Mutating a minibinder against a JAB domain-containing protein

The site on this JAB domain-containing protein poses a problem of mixed chemistry. A greasy helical face lies beside a pocket lined with acids and histidines, and charged side chains ring both. A binder has to cover the nonpolar surface without stranding polar groups that give up their water.

Target sequence: MKIAVAADQTEKLVAALGRAGIKETGGQLFGEQLAPSIFRVTELTVQSRPGTFARFVVDLLQAAKDAARFFERTERHYTRYNYIGEWHSHPSFAVQPSGPDVAAMRGIVRDSRFAGSFAVLMIVRLDAAMLTAGAWVFDPQGAEHPVTLEVES

Starting minibinder, 77 residues: MFNGEDGKVRAFLSDRVLPIPKGEERKKMEKIKKEVEEEMPGVEIEFNEDDTVVIVFDSLEDMFNFEEVVLEVVKRH

The two are predicted to dock like this:
């Protein structure tokens, strides 16, 4: 599998990491299937993180709104434009999935409500304006594989 | 990629992306979840064992109505 992050989304990502500093941040990945195992991230979201339980529900709703806006903008062409996965930063840790990261991604792809064939986790780190990134694909059978990731500029 | 032809709106987030409340705040969240599901049968919120949260709306219309309901429910807590 190959994943390419569009140049405008790479700029969005770097800006979000710069604003977050040493704080972890993350969001959703949406994009286009270019070929059977080739995808391009065309919409990367930056998830608001709550300070209270009331804000948590509002921020969860915002995540659903982000998905709905993507599908509206892509005219609900689900066979070409869809959810790809999620991303988060490791500002002080290796660009590798932790045990909890793996468990969470497996939980998502196995959830009967997911109704999808895979999900990608992208992990990123920004050190003095240098972006390091990695990606892993998860399927409902429990497979976890590193993917070829290209960050376009 | 998932099948969106059912008209539903979905979001799945790990705790890493959207930190899930713990302890007493988690209990408040579970009560809100129950009340929302009782008031809006077309909305499902689930906190999974693998530290993920999911929200599913049966339709865009249910999602648009949700904000008003969630604000009222949150005021009760």

Every structure and every effect on binding here comes from computation, and none from measurement. Each design mutates the reference, meaning the best binder so far, and is compared with it.

The first design is V9M/E67Y. Binder V9, on the first strand, touches target A64, while E67, on the second helix, lies against target L61 and forms a salt bridge with K65. Predicted binding after the change is reduced. M9 reaches target F71 and Y78, and Y67 keeps only L61. The lost charge pair or either larger side chain could be responsible, and the starting binder remains the reference.

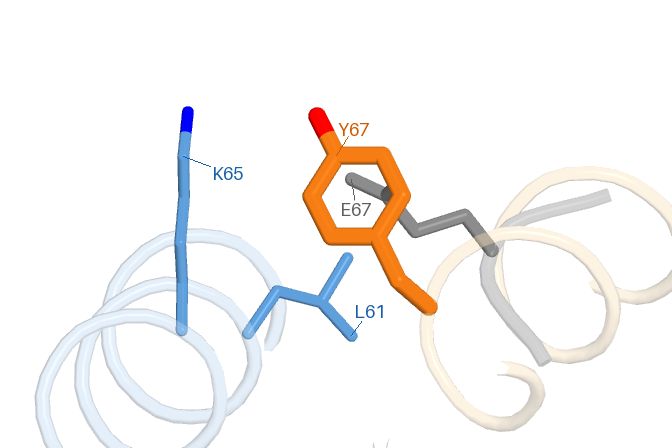
Binder E67Y near target L61 and K65, with the old side chain gray, the new one orange and target residues blue. Here and below, any dashes link polar atoms that lie close in one sampled model; the text goes by what most predictions agree on, which may be fewer bonds.

F57H alters the binder's third strand, where the phenylalanine rests against target L61 and A64. Predicted affinity is greatly diminished. The complex cannot be placed with confidence, so there are no new contacts to read. A polar imidazole may be a poor substitute for a phenyl ring in nonpolar surroundings, whether at the interface or within the binder's fold.

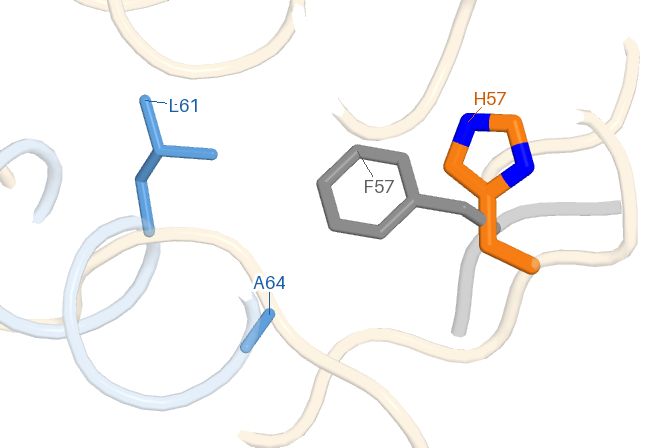
Binder F57H, laid onto the earlier pose, near target L61 and A64.

T52V sits on the same strand, where the threonine meets target A104 and I108. With it, the binder is predicted to rank above the reference. V52 touches target G107 and I108, and binder N48 gains a hydrogen bond to the G107 backbone. Valine keeps threonine's branched shape but trades the hydroxyl for a methyl, which probably suits this nonpolar patch. T52V is carried forward.

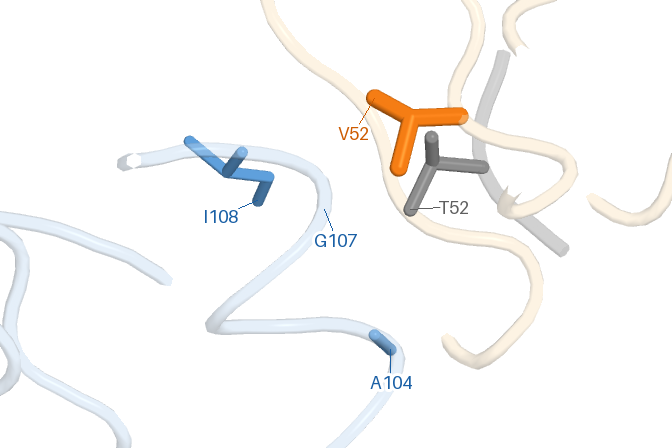
Binder T52V near target A104, G107 and I108.

M1F/V17K changes the binder's N-terminus, which touches target A67 and F71, and a loop valine that lies against target G27, Q47 and E86. The modeled complex suggests much looser binding. F1 contacts target F30, A63, A64 and A67, but K17 only grazes R49 and P50, and binder S14 loses its backbone hydrogen bond to target E86. A long, charged lysine may not fit the valine's niche, though F1 could share the blame.

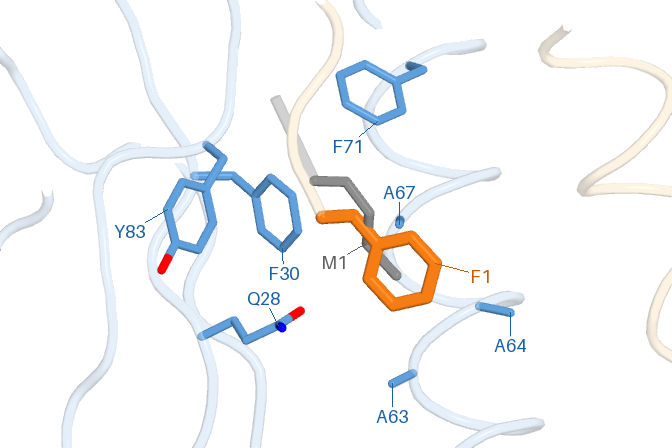
Binder M1F among target Q28, F30, A63, A64, A67, F71 and Y83.

F2N removes a ring near the binder's N-terminus that contacts target Y83 and G116. Predicted binding is essentially unchanged. N2 lies by target Y78, and binder M1 finds target A115. The tail seems able to resettle without that ring. The reference stays as it is.

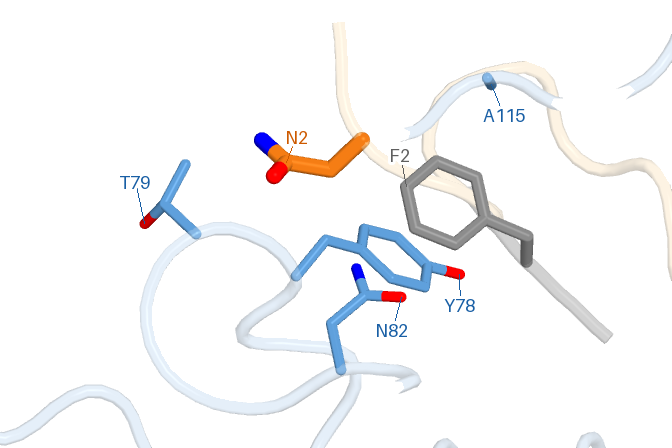
Binder F2N, with the old binder laid onto the new pose, near target Y78, T79, N82 and A115.

L60Y is on the binder's second helix, where the leucine touches target A68, F71 and R76. Predicted affinity is retained. Y60 keeps A68 and R76 but leaves F71. This spot apparently has room for a ring without rewarding it, and the mutation is not kept.

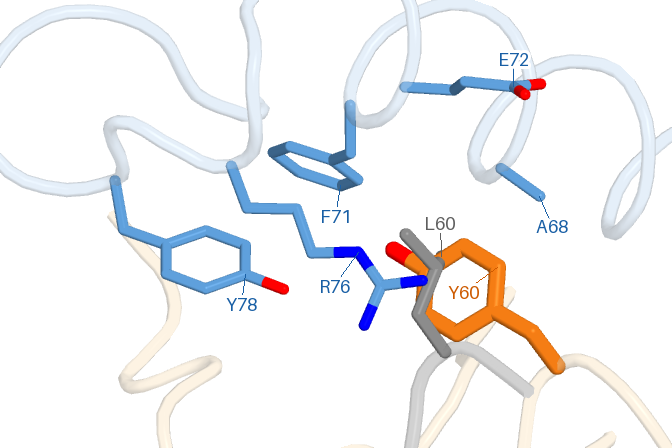
Binder L60Y near target A68, F71, E72, R76 and Y78.

V54Y/E67Y changes a third-strand valine that touches target R113, along with the glutamate that meets target L61 and K65. The binder is predicted to rank below the reference. Y54 still contacts R113, but binder E46 and V56 lose it, and Y67 again lacks K65. Both designs with Y67 have fared worse, which casts suspicion on it, but crowding around R113 is also plausible.

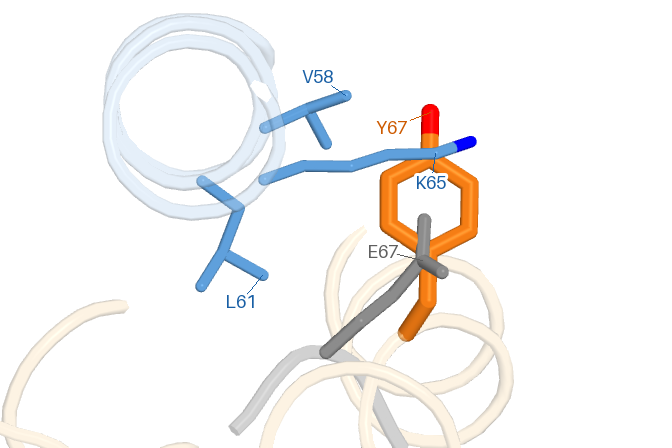
Binder E67Y near target V58, L61 and K65.

In R10F/P19E, the binder's first-strand arginine hydrogen-bonds to the backbone of target R113 and touches A115, and its loop proline sits against target P50. The modeled complex suggests looser binding. E19 gains a salt bridge with target R49, while F10 touches R113 without the hydrogen bond. The new charge pair may not repay the loss of that bond or of the proline's rigidity.

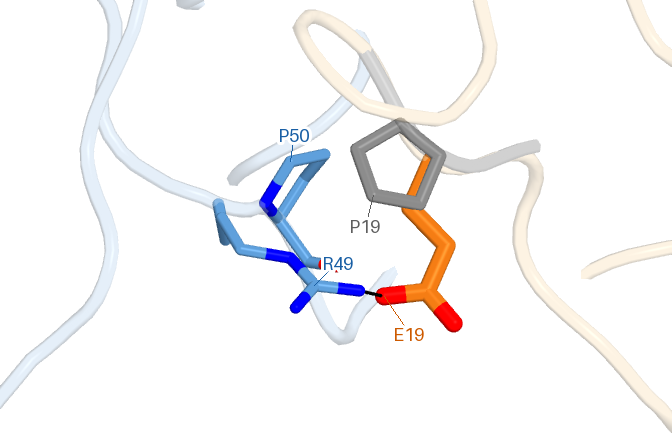
Binder P19E near target R49 and P50.

I20L/E67Q combines a binder loop residue that just brushes target F56 with the glutamate that pairs with target K65. Predicted binding is about level with the reference. L20 makes fuller contact with F56, and Q67 keeps target L61 without the salt bridge. Unless L20 is compensating, that bridge is dispensable, so lost charge seems an incomplete explanation for the Y67 results. Neither mutation is kept.

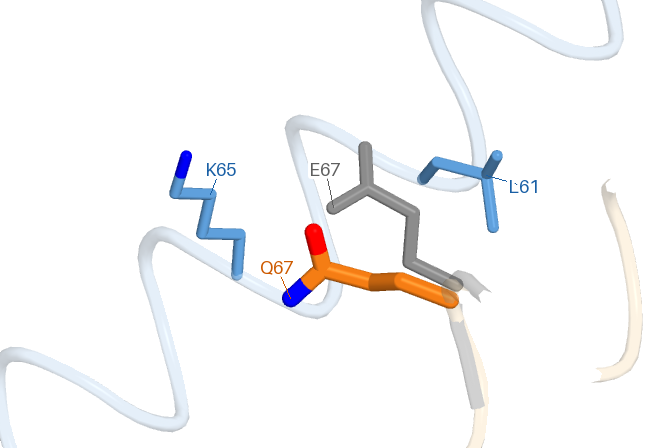
Binder E67Q near target L61 and K65.

V56Q/F64M replaces a third-strand valine that contacts target R113 and a second-helix phenylalanine that contacts target A68 and E72. Predicted affinity improves. Q56 has only slight contact with R113, as does M64 with A68, E72 and R76. Elsewhere, binder D50 gains a salt bridge with target R110. The mutated residues' own contacts do not explain the gain, and neither can be credited alone. Both enter the reference.

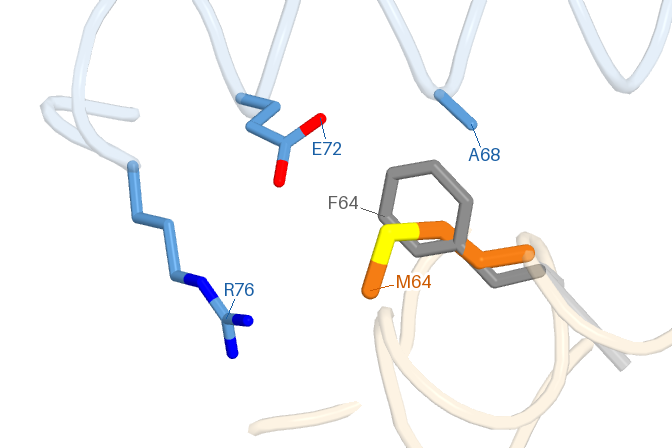
Binder F64M near target A68, E72 and R76.

F47Q changes a residue on the binder's second strand that only skims target F56. The binder is predicted to fall below the reference. Q47 makes no lasting contact with the target, and binder P19 loses target P50. So slight a lost contact at position 47 hardly accounts for the result. The ring may instead support the binder's own core and the neighboring loop.

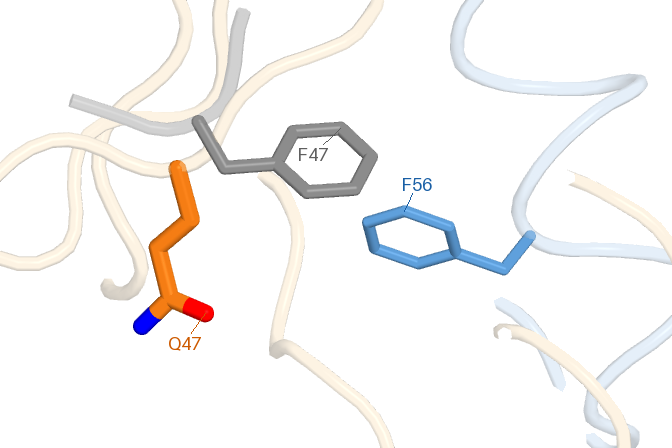
Binder F47Q near target F56.

A11L/M29F enlarges a first-strand alanine, which has no stable target contact in this reference, and a first-helix methionine that touches target F53 and F56. The modeled complex suggests no real change in binding. L11 reaches target A63 and A64, and F29 adds target L60 to the methionine's partners, but binder F66 loses that same leucine. The new contacts may partly displace old ones. The reference stands.

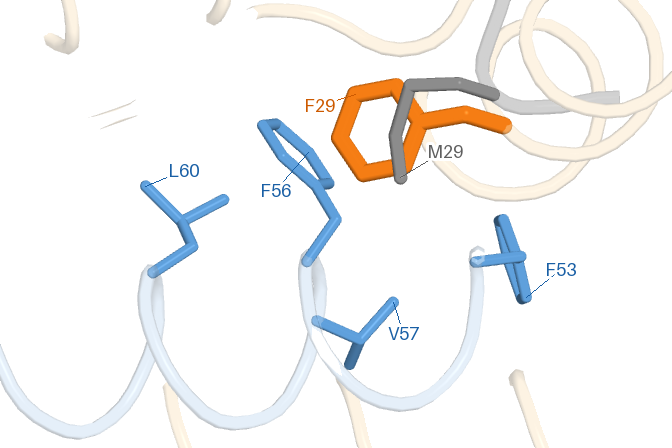
Binder M29F near target F53, F56, V57 and L60.

In P19A/E25F, the binder's loop proline touches target P50, and its first-helix glutamate lies against target T52 and F53, hydrogen-bonding to the F53 backbone. Predicted binding is sharply reduced. A19 still meets P50, while F25 moves to target F56 and cannot make the hydrogen bond. Losing that polar anchor is a plausible cause. So is a floppier loop, since both designs lacking P19 have fared worse.

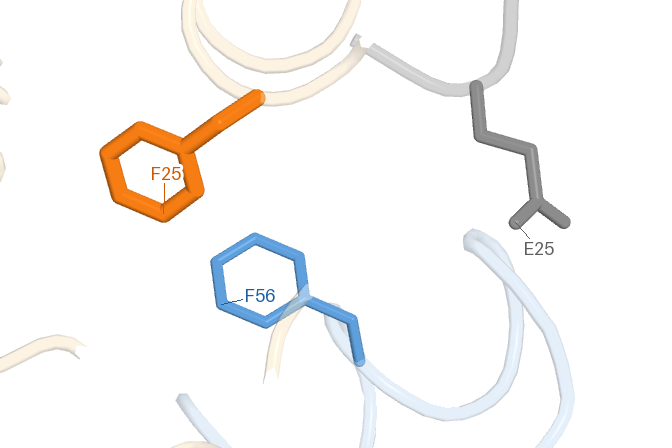
Binder E25F, with the old binder laid onto the new pose, near target F56.

A11L/Q56V revisits the binder alanine that lacks a stable contact and restores valine where glutamine only brushes target R113. Predicted affinity rises above that of the reference. L11 contacts target A63 and A64, V56 sits against R113 again, and binder V9 regains target F71. Leucine plausibly fills the space over the two small alanines, but it brought no gain alongside M29F, so the credit belongs to the pair. Both are carried forward.

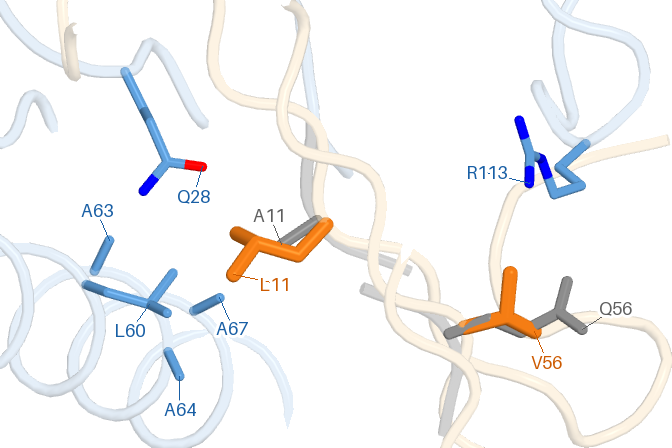
Binder A11L and Q56V near target Q28, L60, A63, A64, A67 and R113.

L18Y/E61Q changes a binder loop leucine that nestles among target P50, F56, D59 and L60, and a second-helix glutamate that forms a salt bridge with target R76. The binder is predicted to rank below the reference. Y18 turns toward target Q28 and Q47, keeping only D59, and Q61 has no persistent partner. A hydrophobic cluster and a charge pair are lost together, and either could explain the decline.

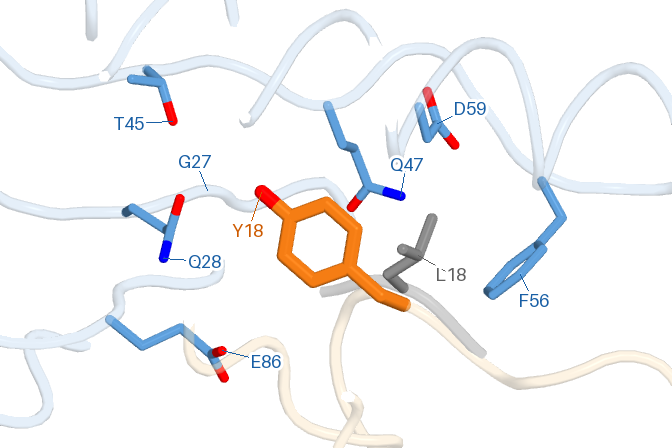
Binder L18Y near target G27, Q28, T45, Q47, F56, D59 and E86.

F12Y/E67Q adds a hydroxyl to a first-strand ring lying among target I108, D111, R113 and F114, and again neutralizes the binder glutamate beside target L61 and K65. The modeled complex suggests that binding is about the same. Y12 hydrogen-bonds to D111 and to the backbone of R113 and F114, while Q67 touches L61 and K65 without a salt bridge. The new bonds may only repay the cost of taking the hydroxyl out of water, or offset a small loss from Q67. Neither mutation is kept.

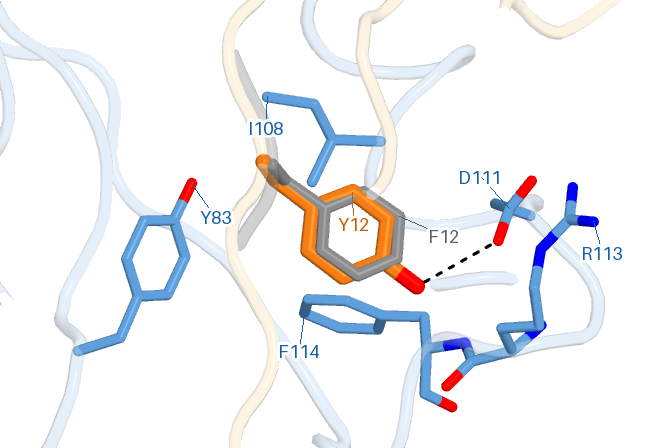
Binder F12Y near target Y83, I108, D111, R113 and F114.

The best design overall is A11L/T52V/F64M, with position 56 back at its original valine. It is predicted to bind far better than the starting binder, and its modeled interface is confident.

Final sequence: MFNGEDGKVRLFLSDRVLPIPKGEERKKMEKIKKEVEEEMPGVEIEFNEDDVVVIVFDSLEDMMNFEEVVLEVVKRH

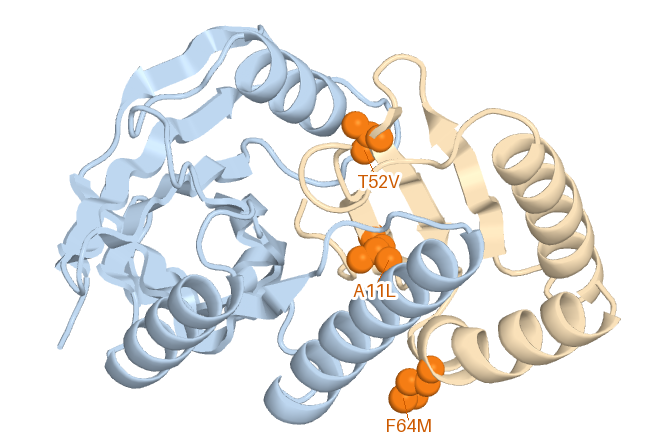
The whole final complex, with the target pale blue, the binder pale orange and side chains that differ from the start as orange spheres.

The predictions favor nonpolar side chains of moderate size over this target's helices. The clearest case is valine at binder position 52, against target G107 and I108. Leucine at 11, over target A63 and A64, and methionine at 64 appear in improved designs, though only alongside other mutations. Binder L18, M29 and F66 cover the patch running from target F53 to A64, and a ring at 12 lies among target I108 and F114. Phenylalanine is favored over the polar replacements tried at binder 47 and 57, possibly for structural reasons.

Around that core, the favored models keep binder S14 and V17 at target E86, R16 paired with target E24 and D101, and P19 against target P50. They also keep the hydrogen bonds from binder R10 and E25 to the target backbone and the pairing of binder E61 with target R76. Binder positions 2 and 60 look tolerant, as does glutamine at 67. The predictions argue against H57 and Q47 and, less certainly because they were tried only in pairs, against K17, Y18, F25, Y67 and replacing P19. An added salt bridge or hydrogen bond does not by itself assure tighter predicted binding.